# Tuning a helical minibinder against CcmK homolog 2

The target, carbon dioxide-concentrating mechanism protein CcmK homolog 2 from Clostridia: MGKSYGFIEITGVVAAINALDIMCKTADVELASWERKLGGRLVTLIVQGDVSAVTAAVNAAVEQAIKKPASYAVIANPHEEIVKLVELSASRWKKKQQENPETALESKNSSEK

The starting 90-residue binder: DEEEEEEEADEIILDMLQALQAARILKRLHGRNDPAARELKKSKLRVFKSSLSRVKEKGARVKDEAVSKELVAEFLSTMRAYERAILANQ

Backbone model:
Amino acid sequence: MGKSYGFIEITGVVAAINALDIMCKTADVELASWERKLGGRLVTLIVQGDVSAVTAAVNAAVEQAIKKPASYAVIANPHEEIVKLVELSASRWKKKQQENPETALESKNSSEK
Amino acid sequence: DEEEEEEEADEIILDMLQALQAARILKRLHGRNDPAARELKKSKLRVFKSSLSRVKEKGARVKDEAVSKELVAEFLSTMRAYERAILANQ
């Protein structure tokens, strides 16, 4: 299906940036949202794409990131409740980024339908 | 004040992530010149540059231990290298 999420939870903003770089160069995934805890020392990245892309991206980040992720997961065909939570998380950033009422990270250009 | 400072740092982190994602998409599109690729490159270049501009602006005043001025400077240096690679035409 077209809606799978990948989760990477990693220690530190630098490691999170490194992990996203690895995921984006490995497969066609997009950042759906992110969170941080513990004053920014624990960062969770949420990416989305088809299941094969998300799986490849997460596996690559686990293998190649400069720090071992504290946790990671792939959720294929997520339940509606998971989608709602991801979208709620993303809405924090959409409000702050622009007045466009689309999903924050998924609709930055007109190619998104 | 701590909440406001954390929110500003979060915005910088998001801008960094958006710039990085845009740069990787642009790199993947390198060498592609069909009309759809050209439009996507234009859109992603806009995101890349605007996100970097915001990182520069906000990074100068960041007050968060996880987002240091050294991190911002190192990130911007890396993105400048990506920009050069993206704009390099042969």

The target's site has a hydrophobic centre, where helical Val13, Ile17 and Leu20 meet strand residues Leu31 and Trp34, bordered by charged Asp21, Asp28 and Arg36. The binder lays helix 1 across it, supported by helix 3 and a loop.

All structures and outcomes here come from computation, so they are plausible predictions that no experiment has checked. Each candidate is compared with the baseline, the best design so far.

## Lys44Ile/Asp64Tyr

What does Lys44Ile/Asp64Tyr do? It causes a large predicted loss and is dropped. Binder Lys44, in helix 2, has no lasting target contact, while loop residue Asp64 forms a salt bridge with target Arg36. Losing that bridge may matter, but the candidate cannot be placed reliably, and neither mutation is tested alone.

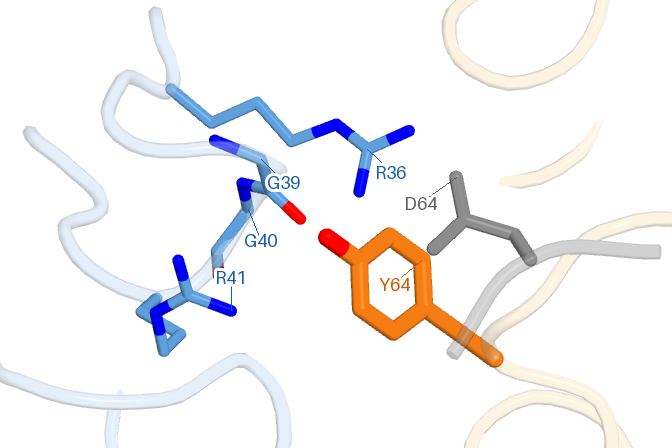
Asp64Tyr overlaid on the baseline pose, with the old side chain gray, the new one orange, and target Arg36, Gly39, Gly40 and Arg41 blue. Only one of the repeated predictions is pictured each time, with dashes for its possible hydrogen bonds; only those that persist from model to model count as bonds in the text.

## Leu14Pro

How does Leu14Pro fare in helix 1? Computed binding falls sharply, so leucine stays. Binder Leu14 rests against target Trp34, Trp93 and Gln97, whereas the proline version has no dependable pose. Proline lacks a backbone amide hydrogen and probably disrupts the helix.

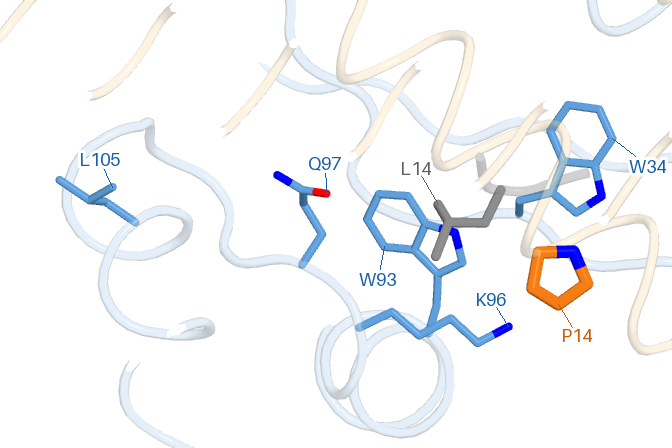
Leu14Pro beside target Trp34, Trp93 and Gln97.

## Leu17Phe

What follows from Leu17Phe, midway along helix 1? The predicted gain is large, and Phe17 enters the baseline. Leucine touches target Ile17, Leu20, Leu31 and Trp34; phenylalanine keeps these and also reaches Ala16 and Leu45. The ring probably fills the hydrophobic pocket between the target's helix and strands more completely.

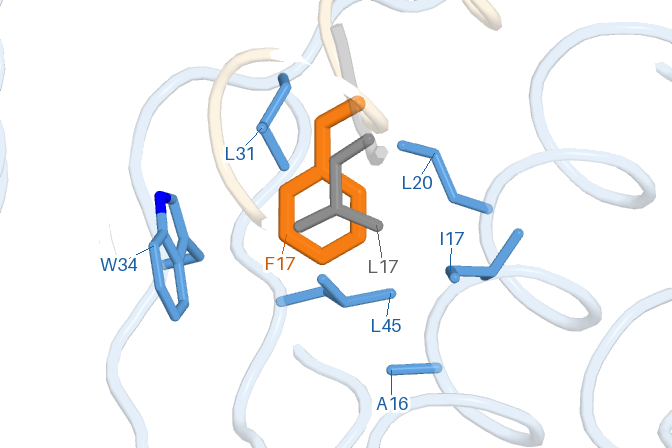
Leu17Phe among target Ala16, Ile17, Leu20, Leu31, Trp34 and Leu45.

## Phe17Leu/Leu71Phe

What happens with Phe17Leu/Leu71Phe? Computed binding goes far down, and the baseline stands. Binder residue 17 loses target Ala16, Ile17 and Leu45. Residue 71, in helix 3, keeps target Val14 but trades Val13 for Ile17, and the binder shifts. A ring there apparently cannot replace one in the pocket.

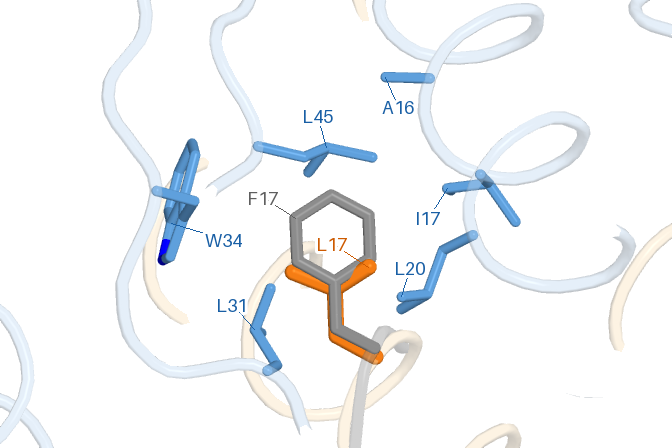
Phe17Leu among target Ala16, Ile17, Leu20, Leu31, Trp34 and Leu45.

## Glu3Arg/Asp10Trp

How does helix 1 take Glu3Arg/Asp10Trp? A large predicted loss rules the pair out. Binder Glu3 has no stable target partner, but Asp10 pairs with target Arg36 and lies against Trp34 and Trp93. Tryptophan removes that charge and may crowd the site, though without a trustworthy pose or separate tests the cause stays open.

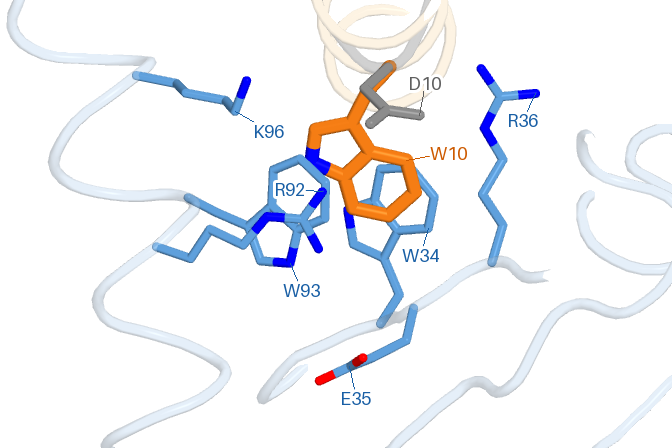
Asp10Trp overlaid on the baseline pose near target Trp34, Arg36 and Trp93.

## Ile25Lys

What is the effect of Ile25Lys in helix 1? Computed binding goes up, and Lys25 is carried forward. Isoleucine makes no sustained target contact, whereas lysine forms a salt bridge with target Asp28. Binder Arg28 also adds packing against target Ala27 and Asp28 and a hydrogen bond to the backbone of target Lys25. The new charge pair plausibly secures this end of the helix.

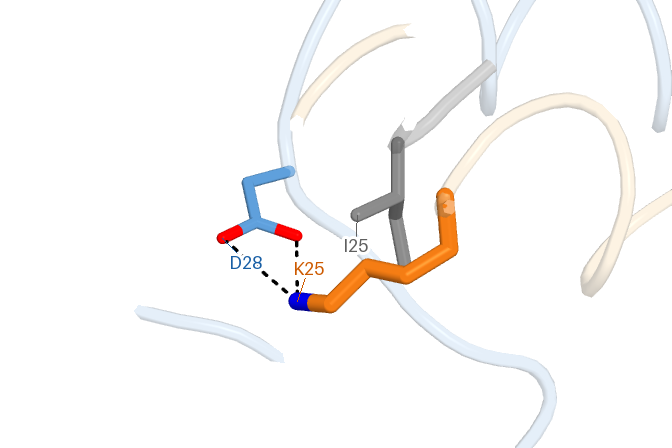
Ile25Lys beside target Asp28.

## Leu20Val

Does Leu20Val, in helix 1, make a difference? Computed binding is about level, so the baseline stays. The shorter side chain keeps target Leu20 and Asp21 but loses Ile17, which binder Met16 now touches, perhaps compensating. Binder Ser50 loses its hydrogen bond to target Glu102 at no evident cost.

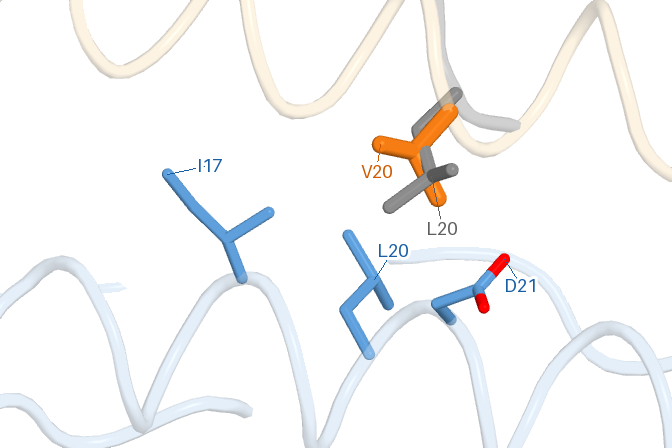
Leu20Val beside target Ile17, Leu20 and Asp21.

## Leu20Val/Arg54Lys

What about Leu20Val/Arg54Lys? The pair gives a predicted loss and is set aside. Binder Val20 retains only target Asp21. In helix 2, Arg54 hydrogen-bonds to target Asn100 and pairs with Glu102, while lysine merely grazes Glu99. Since Leu20Val alone is neutral, suspicion falls on Arg54Lys.

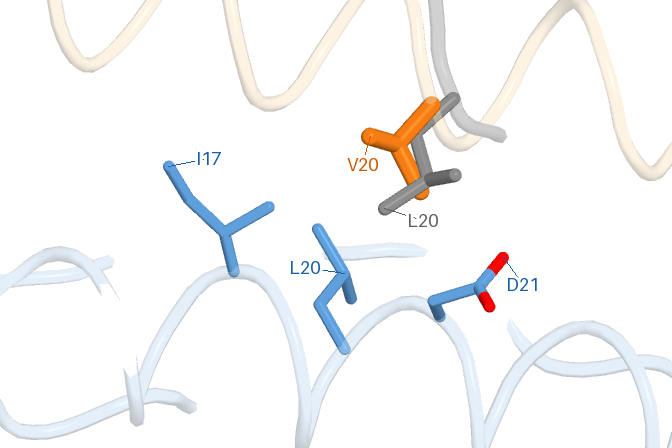
The Leu20Val part of the pair, with target Ile17, Leu20 and Asp21.

## Leu14Gly

Where does Leu14Gly lead? Computed binding goes down, and leucine remains. In this baseline Leu14 leans on target Trp93; glycine only brushes Trp34. Binder Glu6 also loses its hydrogen bond to target Arg36, and binder Ser50 and Arg54 their bonds to target Glu102. As with proline, lost packing and a less stable helix could both contribute.

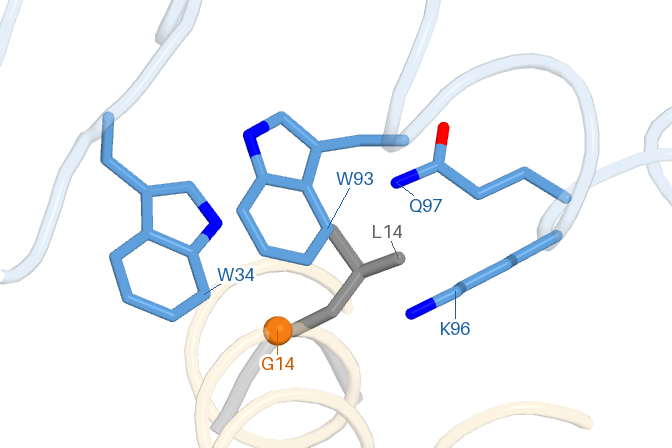
Leu14Gly near target Trp34, Trp93, Lys96 and Gln97.

## Arg54Lys

What does Arg54Lys do alone? It brings a predicted loss and is not kept. The contacts with target Asn100 and Glu102 disappear, as does binder Ser50's hydrogen bond. Because the charge is unchanged, arginine's reach and broader hydrogen-bonding group probably make the difference.

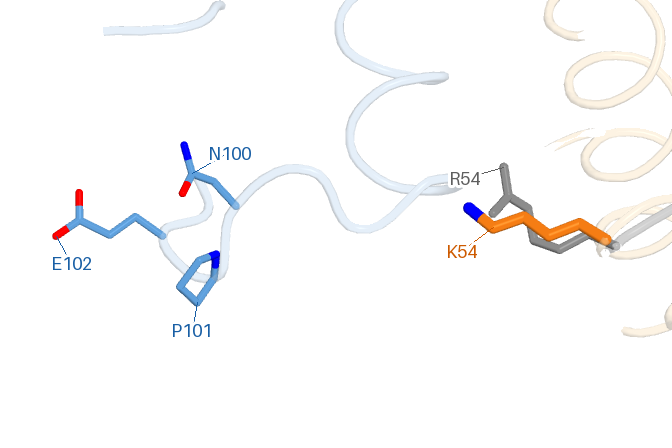
Arg54Lys near target Asn100, Pro101 and Glu102.

## Asp15His

How does Asp15His in helix 1 compare? Predicted binding hardly moves, and the baseline is retained. Either residue only skims target Asn100. Binder Arg54 loses its salt bridge to target Glu102, suggesting that this bridge alone does not explain arginine's advantage over lysine.

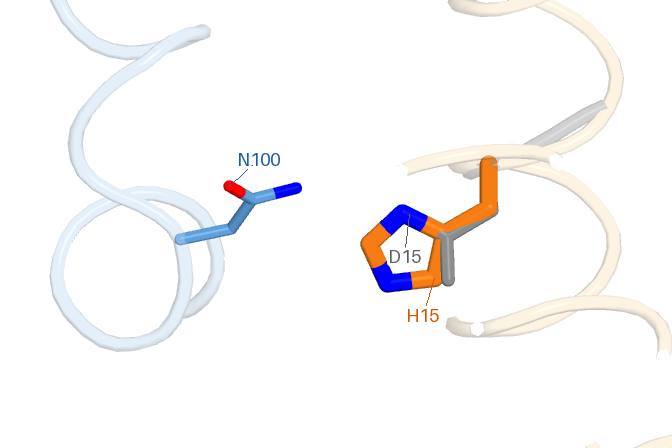
Asp15His beside target Asn100.

## Glu11Thr

What comes of Glu11Thr in helix 1? Computed binding declines, so glutamate stays. Both residues lie against target Lys96. Binder Ser50 loses its bond to target Glu102, but that also happens with the neutral Leu20Val. The contacts leave this result unexplained, though weaker attraction to the lysine is possible.

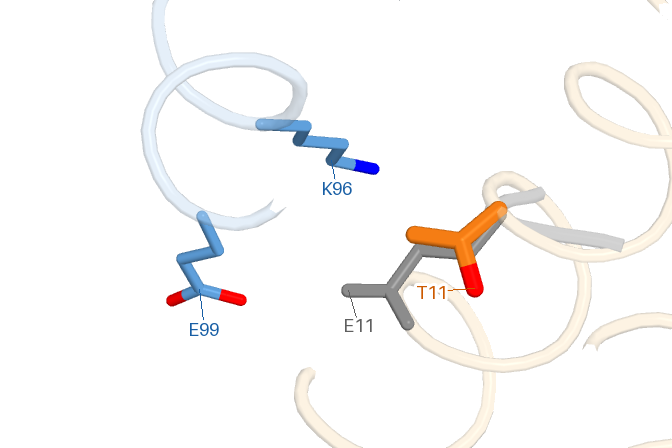
Glu11Thr near target Lys96 and Glu99.

## Leu20Val/Tyr82Arg

How does Leu20Val/Tyr82Arg fare? It yields a predicted gain, and both mutations join the baseline. In helix 3, Tyr82's hydrogen bond to target Asp21 becomes a salt bridge from arginine. Binder Val20 keeps only target Asp21, while binder Met16 picks up target Ile17 and binder Gln21 picks up target Leu20 and Cys24. As Leu20Val alone changes little, the new charge pair is the likelier cause, possibly helped by the repacking.

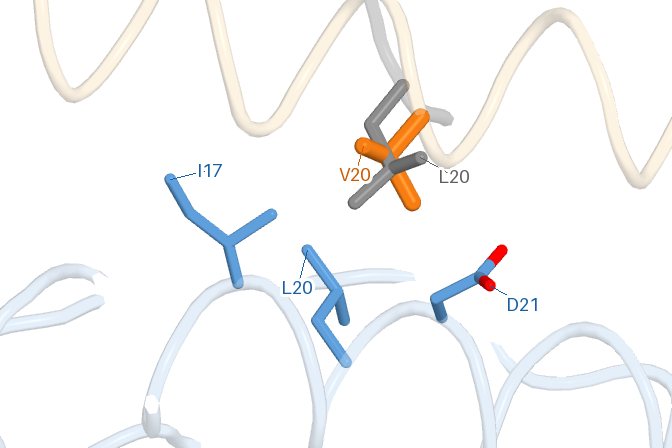
Leu20Val with target Ile17, Leu20 and Asp21 nearby.

## Phe17Val/Ala66Gln

What results from Phe17Val/Ala66Gln? Computed binding drops steeply, and neither is adopted. Valine reaches only target Leu20 and Leu31 in the pocket, and binder Asp10 and Gln21 lose some packing. Loop residue 66 touches target Gly40 either way. An underfilled pocket is the likely explanation, although the mutations are not separated.

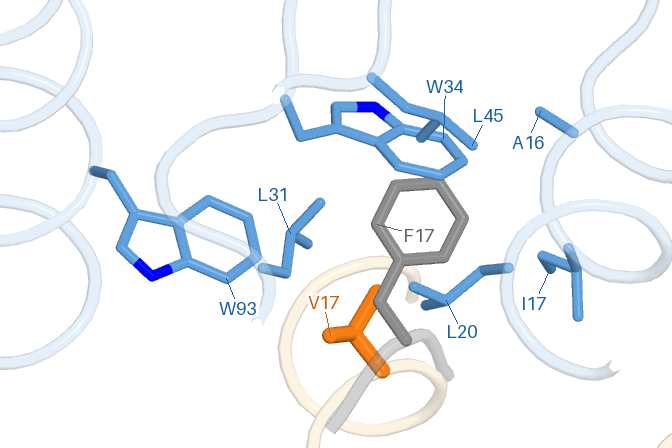
Phe17Val among target Ala16, Ile17, Leu20, Leu31, Trp34 and Leu45.

## Asp10Glu/Phe17Ala

What does Asp10Glu/Phe17Ala do? The predicted loss is large, leaving the baseline unchanged. No convincing pose emerges. Alanine is presumably too small for the phenylalanine pocket, while the longer glutamate may alter the pairing with target Arg36. Their shares of the loss are unknown.

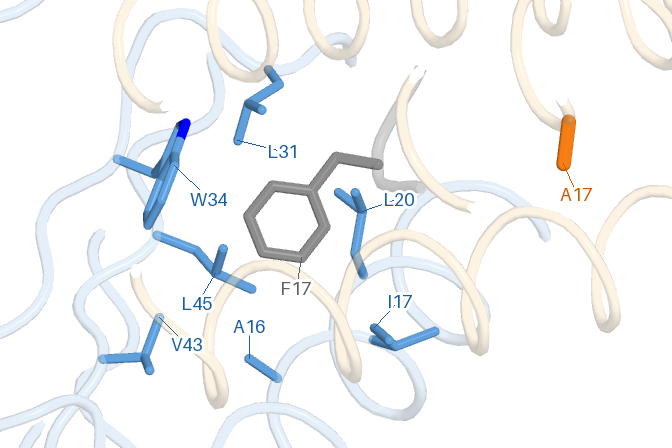
Phe17Ala overlaid on the baseline pose near target Leu20, Leu31, Trp34 and Leu45.

## Glu6Ile/Phe75Met

How does the binder respond to Glu6Ile/Phe75Met? Computed binding goes down heavily, and the pair is discarded. In the baseline, Glu6 in helix 1 makes a backbone hydrogen bond to target Arg36, and Phe75 in helix 3 covers target Ile17. Removing a negative charge near the arginine or a ring over the isoleucine could matter, but there is no reliable pose to judge from.

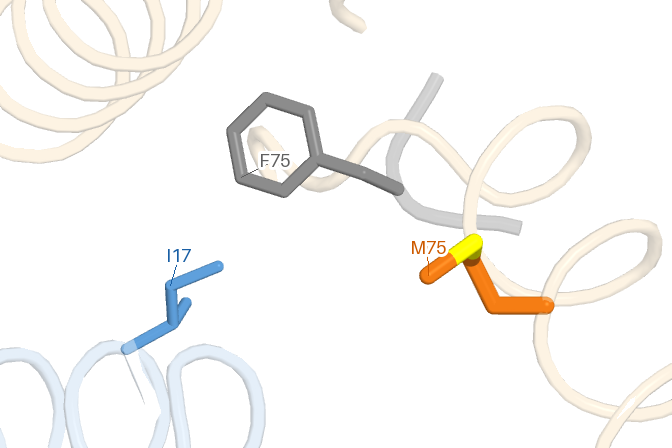
Phe75Met overlaid on the baseline pose beside target Ile17.

## Ile13Trp

What happens with Ile13Trp in helix 1? A large predicted loss follows, so isoleucine stays. Ile13 sits against target Val13, Trp34 and Arg36; tryptophan gives up Arg36 and reaches Ala16 and Leu45. The binder shifts, its Gln21 loses packing with target Leu20 and Leu31, and its Asp64 loses the bridge to target Arg36. The bulky ring probably intrudes on the pocket that binder Phe17 already fills.

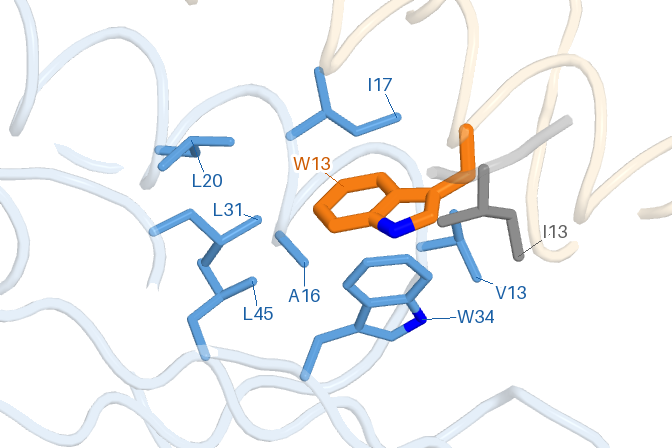
Ile13Trp among target Val13, Ala16, Trp34 and Leu45.

## What the target wants from a binder

The best design overall carries Leu17Phe/Leu20Val/Ile25Lys/Tyr82Arg, with a confidently modelled interface and a large predicted gain over the start: DEEEEEEEADEIILDMFQAVQAARKLKRLHGRNDPAARELKKSKLRVFKSSLSRVKEKGARVKDEAVSKELVAEFLSTMRARERAILANQ

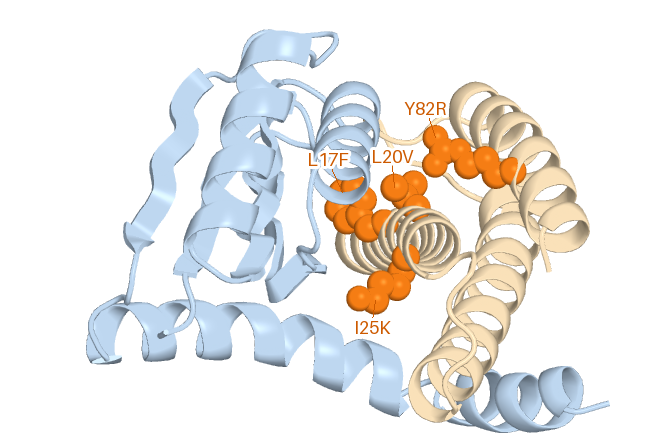
The whole complex, with the target pale blue, the binder pale orange and the mutated side chains as orange spheres.

The predictions favor an intact helix 1 with phenylalanine at binder position 17, reaching target Ala16 and Leu45. Beside it they favor medium-sized hydrophobic residues, Ile13 and Leu14, while position 20 accepts leucine or valine. Binder Leu71 and Phe75 cover the adjoining hydrophobic surface, though neither is tested alone.

Around this centre, the predictions favor complementary charges: binder Lys25 for target Asp28, binder Arg82 for target Asp21, and probably binder Asp10 and Asp64 for target Arg36. Glutamate is preferred to threonine at position 11 and arginine to lysine at 54, although Arg54 has no steady target contact in the final complex.

The changes to avoid, on these predictions, are a smaller side chain at binder position 17, tryptophan at 13, and proline or glycine at 14.